# Tuning a nanobody against a DUF7674 domain

The site on this DUF7674 domain-containing protein from Sphingobacteriaceae poses a problem of mixed chemistry. Its largely helical surface puts aromatic and aliphatic side chains alongside acids and lysines. A binder has to cover the greasy parts without stranding a charge away from water or a partner.

Target sequence: MNKINQDEIPDIISAEIPEIKREISELSRENLAGALQVVVSYIRDRITVHEIAKVIYSISLVGWIYNCGNERVKDLIENLFVRSFNGMRKLCSQYEWGLIEKRIPIKLLTVYTKQQY

Starting nanobody (VHH) sequence: QVQLVESGGGSVQAGGSLRLSCAASGTVFNLYAMGWFRQAPGKEREGVAALKVLSGTTYYADSVKGRFTVSLDNAKNTVYLQMNSLKPEDTALYYCAAKSRFRGRMLSPSSYNYWGQGTQVTVSA

Predicted complex (target, then binder):
């Protein structure tokens, strides 16, 4: 039994990251890839203004969605959201990435590591 | 499959303090929130304090604001309720609870799907 339904994911993102609520609301509710791309863009924007705590929180939220989602949700996060970590890393100083990386949820970090090596 | 084990209940005189603990085990990665509820004899179970696991955002019933503090030790997967300035009206069976669901209000018992056995708090005048 899933802990969350896929149709709740836009509402969860909007509730926990209110800054992107409008952008999320403009997507069809079935467009989970689009919703995750909005979160990726938000994270990249937060990195450029050095709001690292918001970056860490946003990644942790996606980690929670990963834990509670079905296999389709997990696959989408792995192949879209985690695949974007290298792009986020390129925007960070070494110090900033160090802060972020040590706070990445273990299940996402495991996926990321396997994707690199 | 989350198991919750409360401890720390007991008897104190009015004005005293107690600290309740609730150790969580199992699939704790899936939890959205944890909280404390209480039930006095003949009354319905009511929300006391809760927090969102990821953000640490806390929620309190009006009757306990300024007196009770909920906190989480992530390393131990343990939520605490520090109860200060206790009143006889705080006498109740206190339950730890956790929810894995997004929907529902933070202090509503119906929102929570994992429950401890409860620990008694008795406050003498």
């Amino acid at each position: 039994m899933n802990k969350i339904n896929q149709d709740e994911i836009p509402d969860i993102i909007s509730a926990e990251i209110p800054e992107i609520k409008r952008e999320i609301s403009e997507l069809s509710r079935e467009n989970l890839a689009g919703a995750l791309q909005v979160v990726v863009s938000y994270i990249r924007d937060r990195i450029t203004v050095h709001e690292i705590a918001k970056v860490i929180y946003s990644i942790s939220l996606v980690g929670w969605i990963y834990n509670c989602g079905n296999e389709r949700v997990k696959d989408l996060i792995e192949n879209l959201f985690v695949r974007s970590f290298n792009g986020m890393r390129k925007l960070c100083s070494q110090y900033e990435w160090g802060l972020i990386e040590k706070r990445i949820p273990i299940k996402l970090l495991t996926v990321y590591t396997k994707q690199q090596y | 499959q989350v198991q919750l084990v409360e401890s720390g209940g007991g008897s104190v005189q009015a004005g005293g303090s107690l600290r309740l603990s609730c150790a969580a085990s199992g699939t704790v990665f899936n939890l959205y929130a944890m909280g404390w509820f209480r039930q006095a004899p003949g009354k319905e179970r009511e929300g006391v304090a809760a927090l969102k696991v990821l953000s640490g955002t806390t929620y309190y019933a009006d009757s306990v604001k300024g007196r009770f503090t909920v906190s989480l030790d992530n390393a131990k997967n343990t939520v605490y309720l520090q109860m200060n300035s206790l009143k006889p009206e705080d006498t109740a069976l206190y339950y730890c609870a956790a929810k894995s669901r997004f929907r529902g209000r933070m202090l509503s018992p119906s929102s929570y799907n994992y429950w401890g056995q409860g620990t008694q708090v008795t406050v003498s005048a």

Numbering runs sequentially along each chain, not by an antibody scheme. Every structure and outcome here is a computed prediction, with no bench measurement behind it.

In the starting model, the binder's CDR1 lies along the target's Trp64, Asn67 and Cys68. CDR2 meets target Glu16, Tyr57, Leu61 and Trp64, while CDR3 reaches Lys3 and the helix running from Glu8 to Ala15. Each variant is built on, and compared with, the best design so far, called the parent.

## N30E

The N30E variant's predicted affinity is higher than the parent's, so the replacement is carried forward. In CDR1, Asn30 packs against target Cys68 and makes a backbone hydrogen bond to Trp64, and Glu30 does just the same. The side chain is longer and now charged, but the contacts don't explain the improvement.

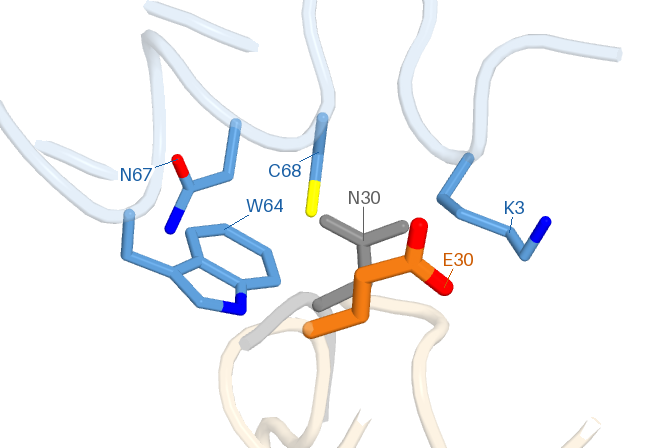
N30E with target Lys3, Trp64, Asn67 and Cys68; close-ups show the old side chain in gray, the new one in orange and target residues in blue. Only one of the repeated predictions is pictured each time, with dashes for its possible hydrogen bonds; the text counts only contacts that most of the models share.

## F102P

The predicted binding call for F102P is a large loss, and the parent stays. Phe102 in CDR3 rests on target Asp11, Ile12 and Ala15, whereas the proline variant cannot be placed reliably on the target. Proline takes away a broad hydrophobic ring and constrains the loop backbone, and either could be responsible.

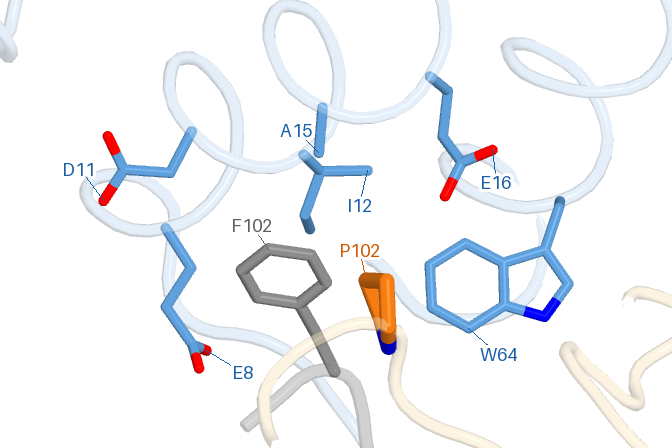
F102P with target Glu8, Asp11, Ile12, Ala15, Glu16 and Trp64.

## L54A and R103T

Swap in L54A and R103T and the nanobody ends up a far weaker binder in the prediction, so neither is kept. The parent's Leu54, in CDR2, sits against target Tyr57, Ser60, Leu61 and Trp64, and its Arg103, in CDR3, packs and forms a salt bridge with Glu8. The variant has no dependable pose. It gives up both hydrophobic bulk and a positive charge, and their costs cannot be separated.

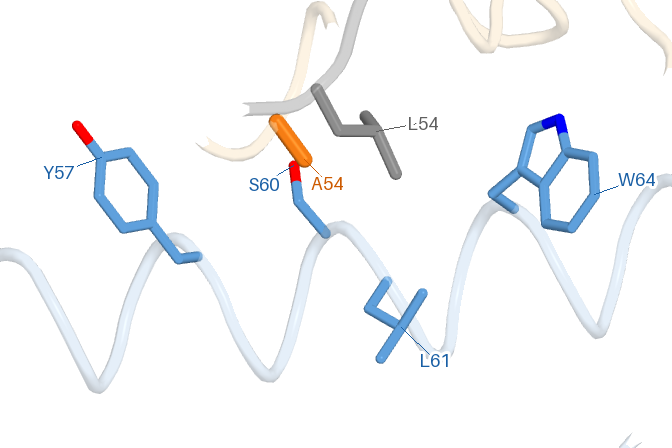
L54A with target Tyr57, Ser60, Leu61 and Trp64.

## E30I and S55Y

The variant with E30I and S55Y is predicted to perform much worse than the parent and is dropped. Binder Glu30 had been contacting target Trp64 and Cys68, with CDR2's Ser55 against Tyr57, but now the whole binding mode is uncertain. Tyrosine may be too large for serine's place, or branched isoleucine may disturb CDR1.

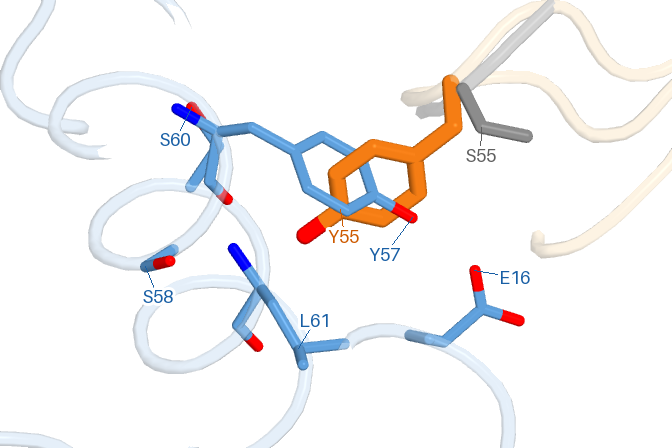
S55Y, with the variant laid onto the earlier pose, near target Glu16, Tyr57, Ser58, Ser60 and Leu61.

## Y114H

With Y114H, modelled affinity is about the same as the parent's, and the parent is retained. Tyr114 in CDR3 only grazes target Lys3, and histidine makes no persistent contact, so there is probably little to lose here. Binder Arg103 also comes close to the like-charged target Arg29, with no evident net cost.

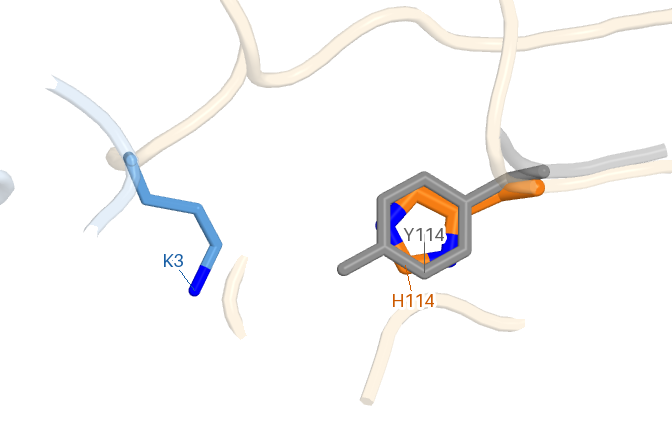
Y114H with target Lys3.

## S55G

For S55G, the computed call is a large loss of binding, leaving the parent in place. Binder Ser55 packs against target Tyr57, and with glycine no convincing complex emerges. That is a big effect for so small a contact. Glycine's extra backbone freedom may also unsettle the CDR2 loop.

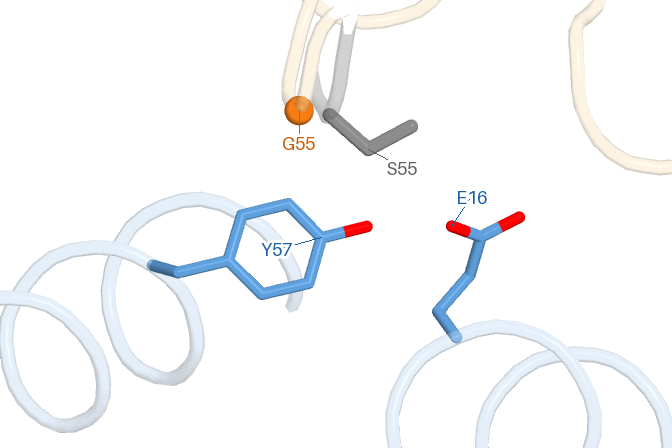
S55G, with the variant laid onto the earlier pose, near target Glu16 and Tyr57.

## F29V and F102A

Put in F29V and F102A and the nanobody is expected to bind far more weakly, so both are discarded. Phe29 in CDR1 packs against target Asn67 and Lys107, with a backbone hydrogen bond to Asn67, while Phe102 covers Asp11, Ile12 and Ala15. With both rings gone, the pose is unresolved. Losing Phe102 would fit the proline result, but valine may contribute too.

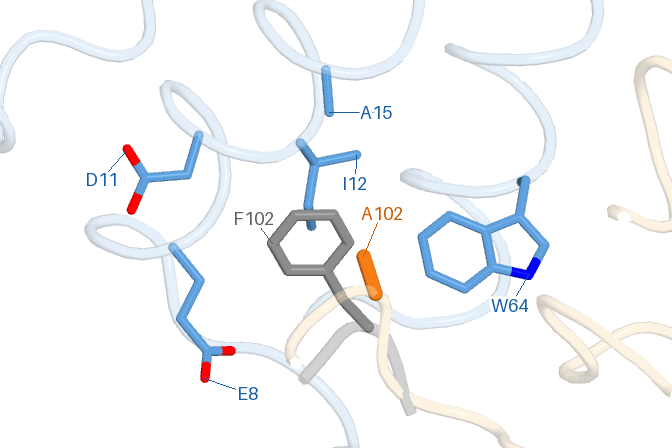
F102A with target Glu8, Asp11, Ile12, Ala15 and Trp64.

## L54Q and F102V

Against the target, the L54Q and F102V variant fares much worse than the parent in the model and is set aside. Again there is no trustworthy pose. Glutamine puts a polar amide where binder Leu54 meets target Leu61 and Trp64. Valine, though hydrophobic, probably cannot span the stretch from Asp11 to Ala15 as Phe102 does. Either change could account for the drop.

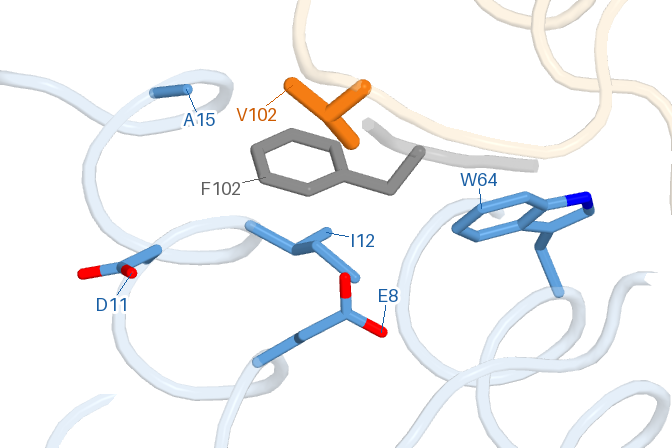
F102V with target Glu8, Asp11, Ile12, Ala15 and Trp64.

## L54F

L54F appears to raise predicted affinity, and this variant becomes the parent. Binder Phe54 keeps leucine's contacts with target Tyr57, Ser60, Leu61 and Trp64 and also reaches Glu16. A larger nonpolar ring plausibly fills this aromatic patch better.

The pose shifts as well. In CDR1, the backbone hydrogen bonds to target Trp64 from Glu30 and Leu31 give way to one from Phe29, which stops packing on Asn67. Binder Glu30 now touches target Lys3, and Tyr32 touches Ile12.

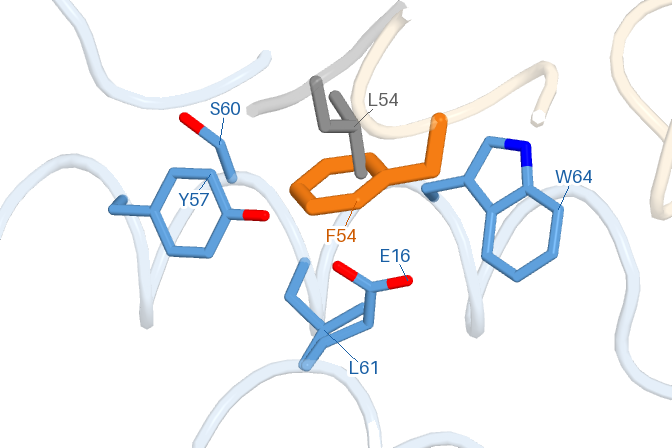
L54F with target Glu16, Tyr57, Ser60, Leu61 and Trp64.

## F54Y and Y114F

The modelled call for F54Y with Y114F is a loss, so neither is adopted. Binder Tyr54 still packs on the patch around target Trp64 and adds hydrogen bonds to Glu16 and Tyr57. Position 114 goes from brushing target Asn2 to no lasting contact.

The pose moves, rearranging CDR1's backbone bonds and giving binder Glu30 a salt bridge to target Lys3. Meanwhile Tyr32 leaves target Ile12, and Phe102 loses a backbone bond to Glu8. The new hydroxyl may not repay the cost of shedding its water, though Y114F cannot be excluded as the cause.

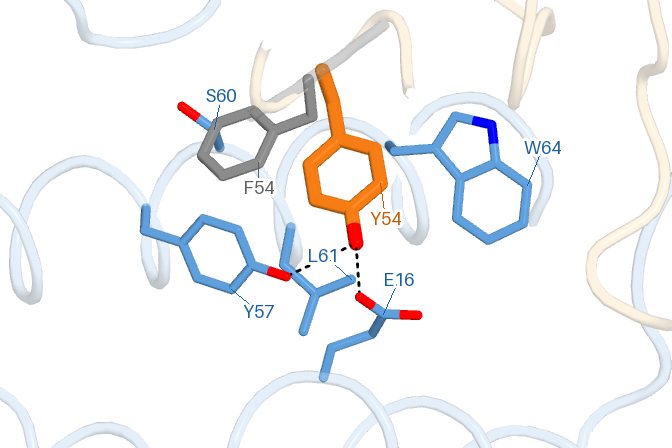
F54Y, with the old binder laid onto the new pose, near target Glu16, Tyr57, Ser60, Leu61 and Trp64.

## Y32I

Swap in Y32I and predicted binding falls steeply, so tyrosine stays. In the parent, this CDR1 residue packs against target Ile12, and in the starting design it hydrogen bonds to Glu16. The isoleucine variant finds no reliable placement. Hydrophobicity alone seems insufficient, and the ring's reach, its hydroxyl or both probably matter.

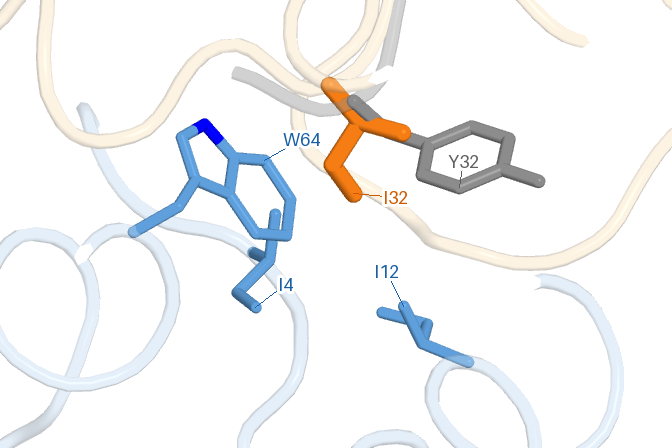
Y32I, with the variant laid onto the earlier pose, near target Ile4, Ile12 and Trp64.

## F29D

The F29D variant is computed to perform far better than the parent and takes its place. Binder Phe29 was offering only a backbone hydrogen bond to target Trp64. Asp29 forms a salt bridge with Lys107, packs on Asn67 and bonds to it through the backbone. An acid probably suits this polar, positive spot better than a hydrophobic side chain.

The pose shifts again, restoring backbone bonds from binder Glu30 and Leu31 to target Trp64 and the hydrogen bond from Tyr32 to Glu16. These may share in the gain. In exchange, Glu30 leaves target Lys3, Tyr32 leaves Ile12, and Phe102 loses its backbone bond to Glu8.

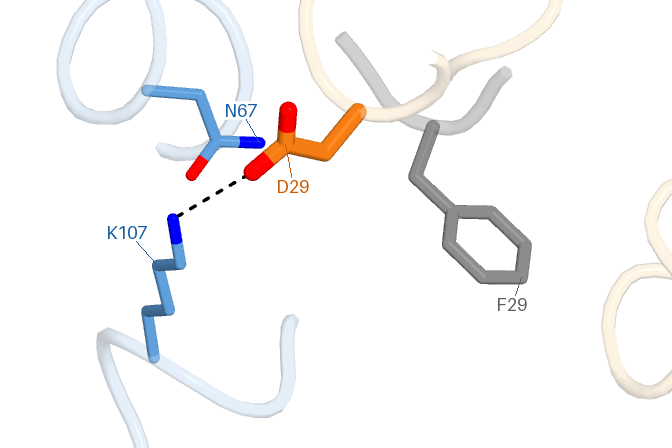
F29D, with the old binder laid onto the new pose, near target Asn67 and Lys107.

## S100Y and M106L

With S100Y and M106L together, predicted affinity is higher, and both are carried forward. In CDR3, Ser100 packs and hydrogen bonds with target Asn2, whereas Tyr100 lies against Lys3, whose long side chain can suit a ring. Binder Arg101 also gains a salt bridge to target Glu8. Neither Met106 nor Leu106 makes regular contact, but an indirect effect on the loop is possible, so the credit belongs to the pair.

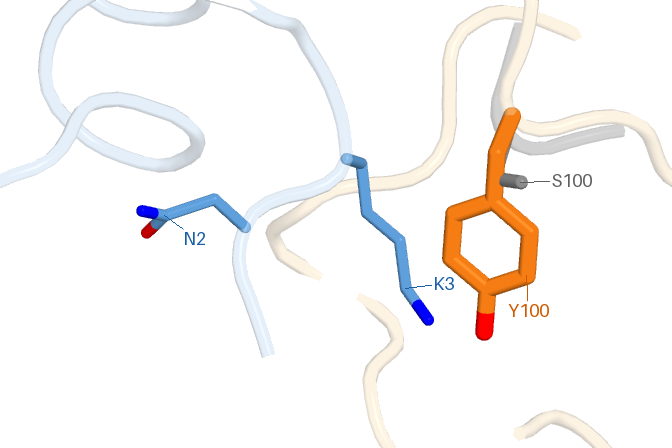
S100Y with target Asn2 and Lys3.

## K52T

The expected binding call for K52T is a large loss, and lysine is retained. Lys52 in CDR2 makes a salt bridge with target Glu16 and a hydrogen bond to Tyr57. Short, neutral threonine hardly reaches Glu16, probably leaving that acid poorly compensated. The bond from binder Leu31 to target Trp64 and the bridge from Arg101 to Glu8 also disappear, although Arg103 now packs on Glu8.

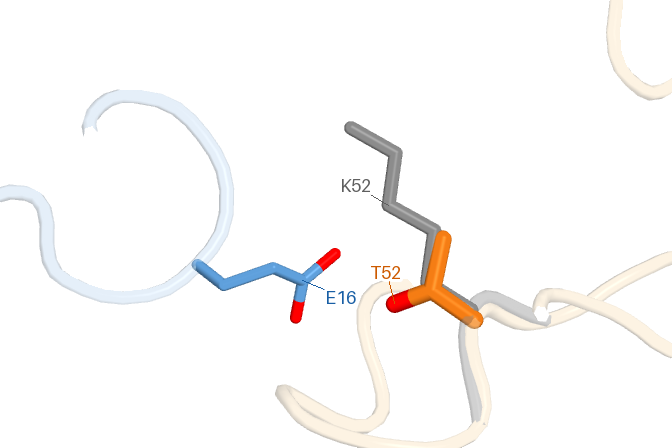
K52T, with the old binder laid onto the new pose, near target Glu16.

## E30S and R101S

Introduce E30S and R101S and the nanobody is predicted to bind much like the parent, which is kept. Binder Ser30 preserves the backbone bond to target Trp64 but loses glutamate's packing on Lys3, Asn67 and Cys68. Ser101 gives up the salt bridge to Glu8. However, binder Arg103 takes over that bridge and Phe102 also packs on Glu8, which may offset the losses.

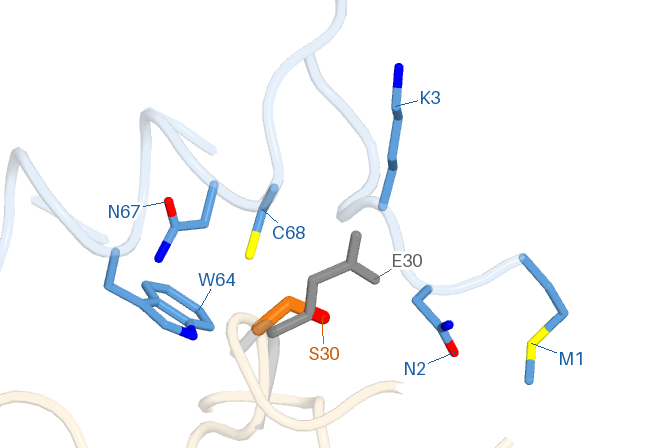
E30S with target Met1, Asn2, Lys3, Trp64, Asn67 and Cys68.

## The resulting design

The best design overall carries F29D, N30E, L54F, S100Y and M106L. It is predicted to bind far better than the start, with a confidently modelled interface.

Final sequence: QVQLVESGGGSVQAGGSLRLSCAASGTVDELYAMGWFRQAPGKEREGVAALKVFSGTTYYADSVKGRFTVSLDNAKNTVYLQMNSLKPEDTALYYCAAKYRFRGRLLSPSSYNYWGQGTQVTVSA

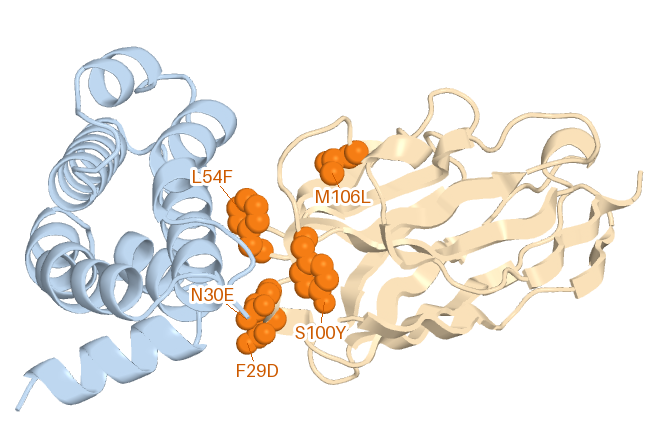
The whole final complex, with the target in pale blue, the binder in pale orange and side chains that differ from the start as orange spheres.

## What this target wants

The predictions favor aromatic side chains on the target's hydrophobic surfaces: Phe54 against Tyr57, Leu61 and Trp64, Phe102 along Asp11, Ile12 and Ala15, and Tyr32 against Trp64 and Glu16. Around them they favor matched charges, above all Asp29 for target Lys107 and Lys52 for target Glu16.

The favored pose also has the backbone of binder residues 30 and 31 bonded to target Trp64, a small serine at 55 against Tyr57, and CDR3 arginines paired with Glu8 and Asp11. Tyr100 against target Lys3 is supported only together with Leu106. Position 114 tolerates histidine, and positions 30 and 101 jointly tolerate serine.

The models argue against glycine at 55, proline at 102, isoleucine at 32 and threonine at 52. On evidence from paired replacements only, it also looks best to avoid smaller residues at 102, smaller or more polar ones at 54, and a bulky ring at 55.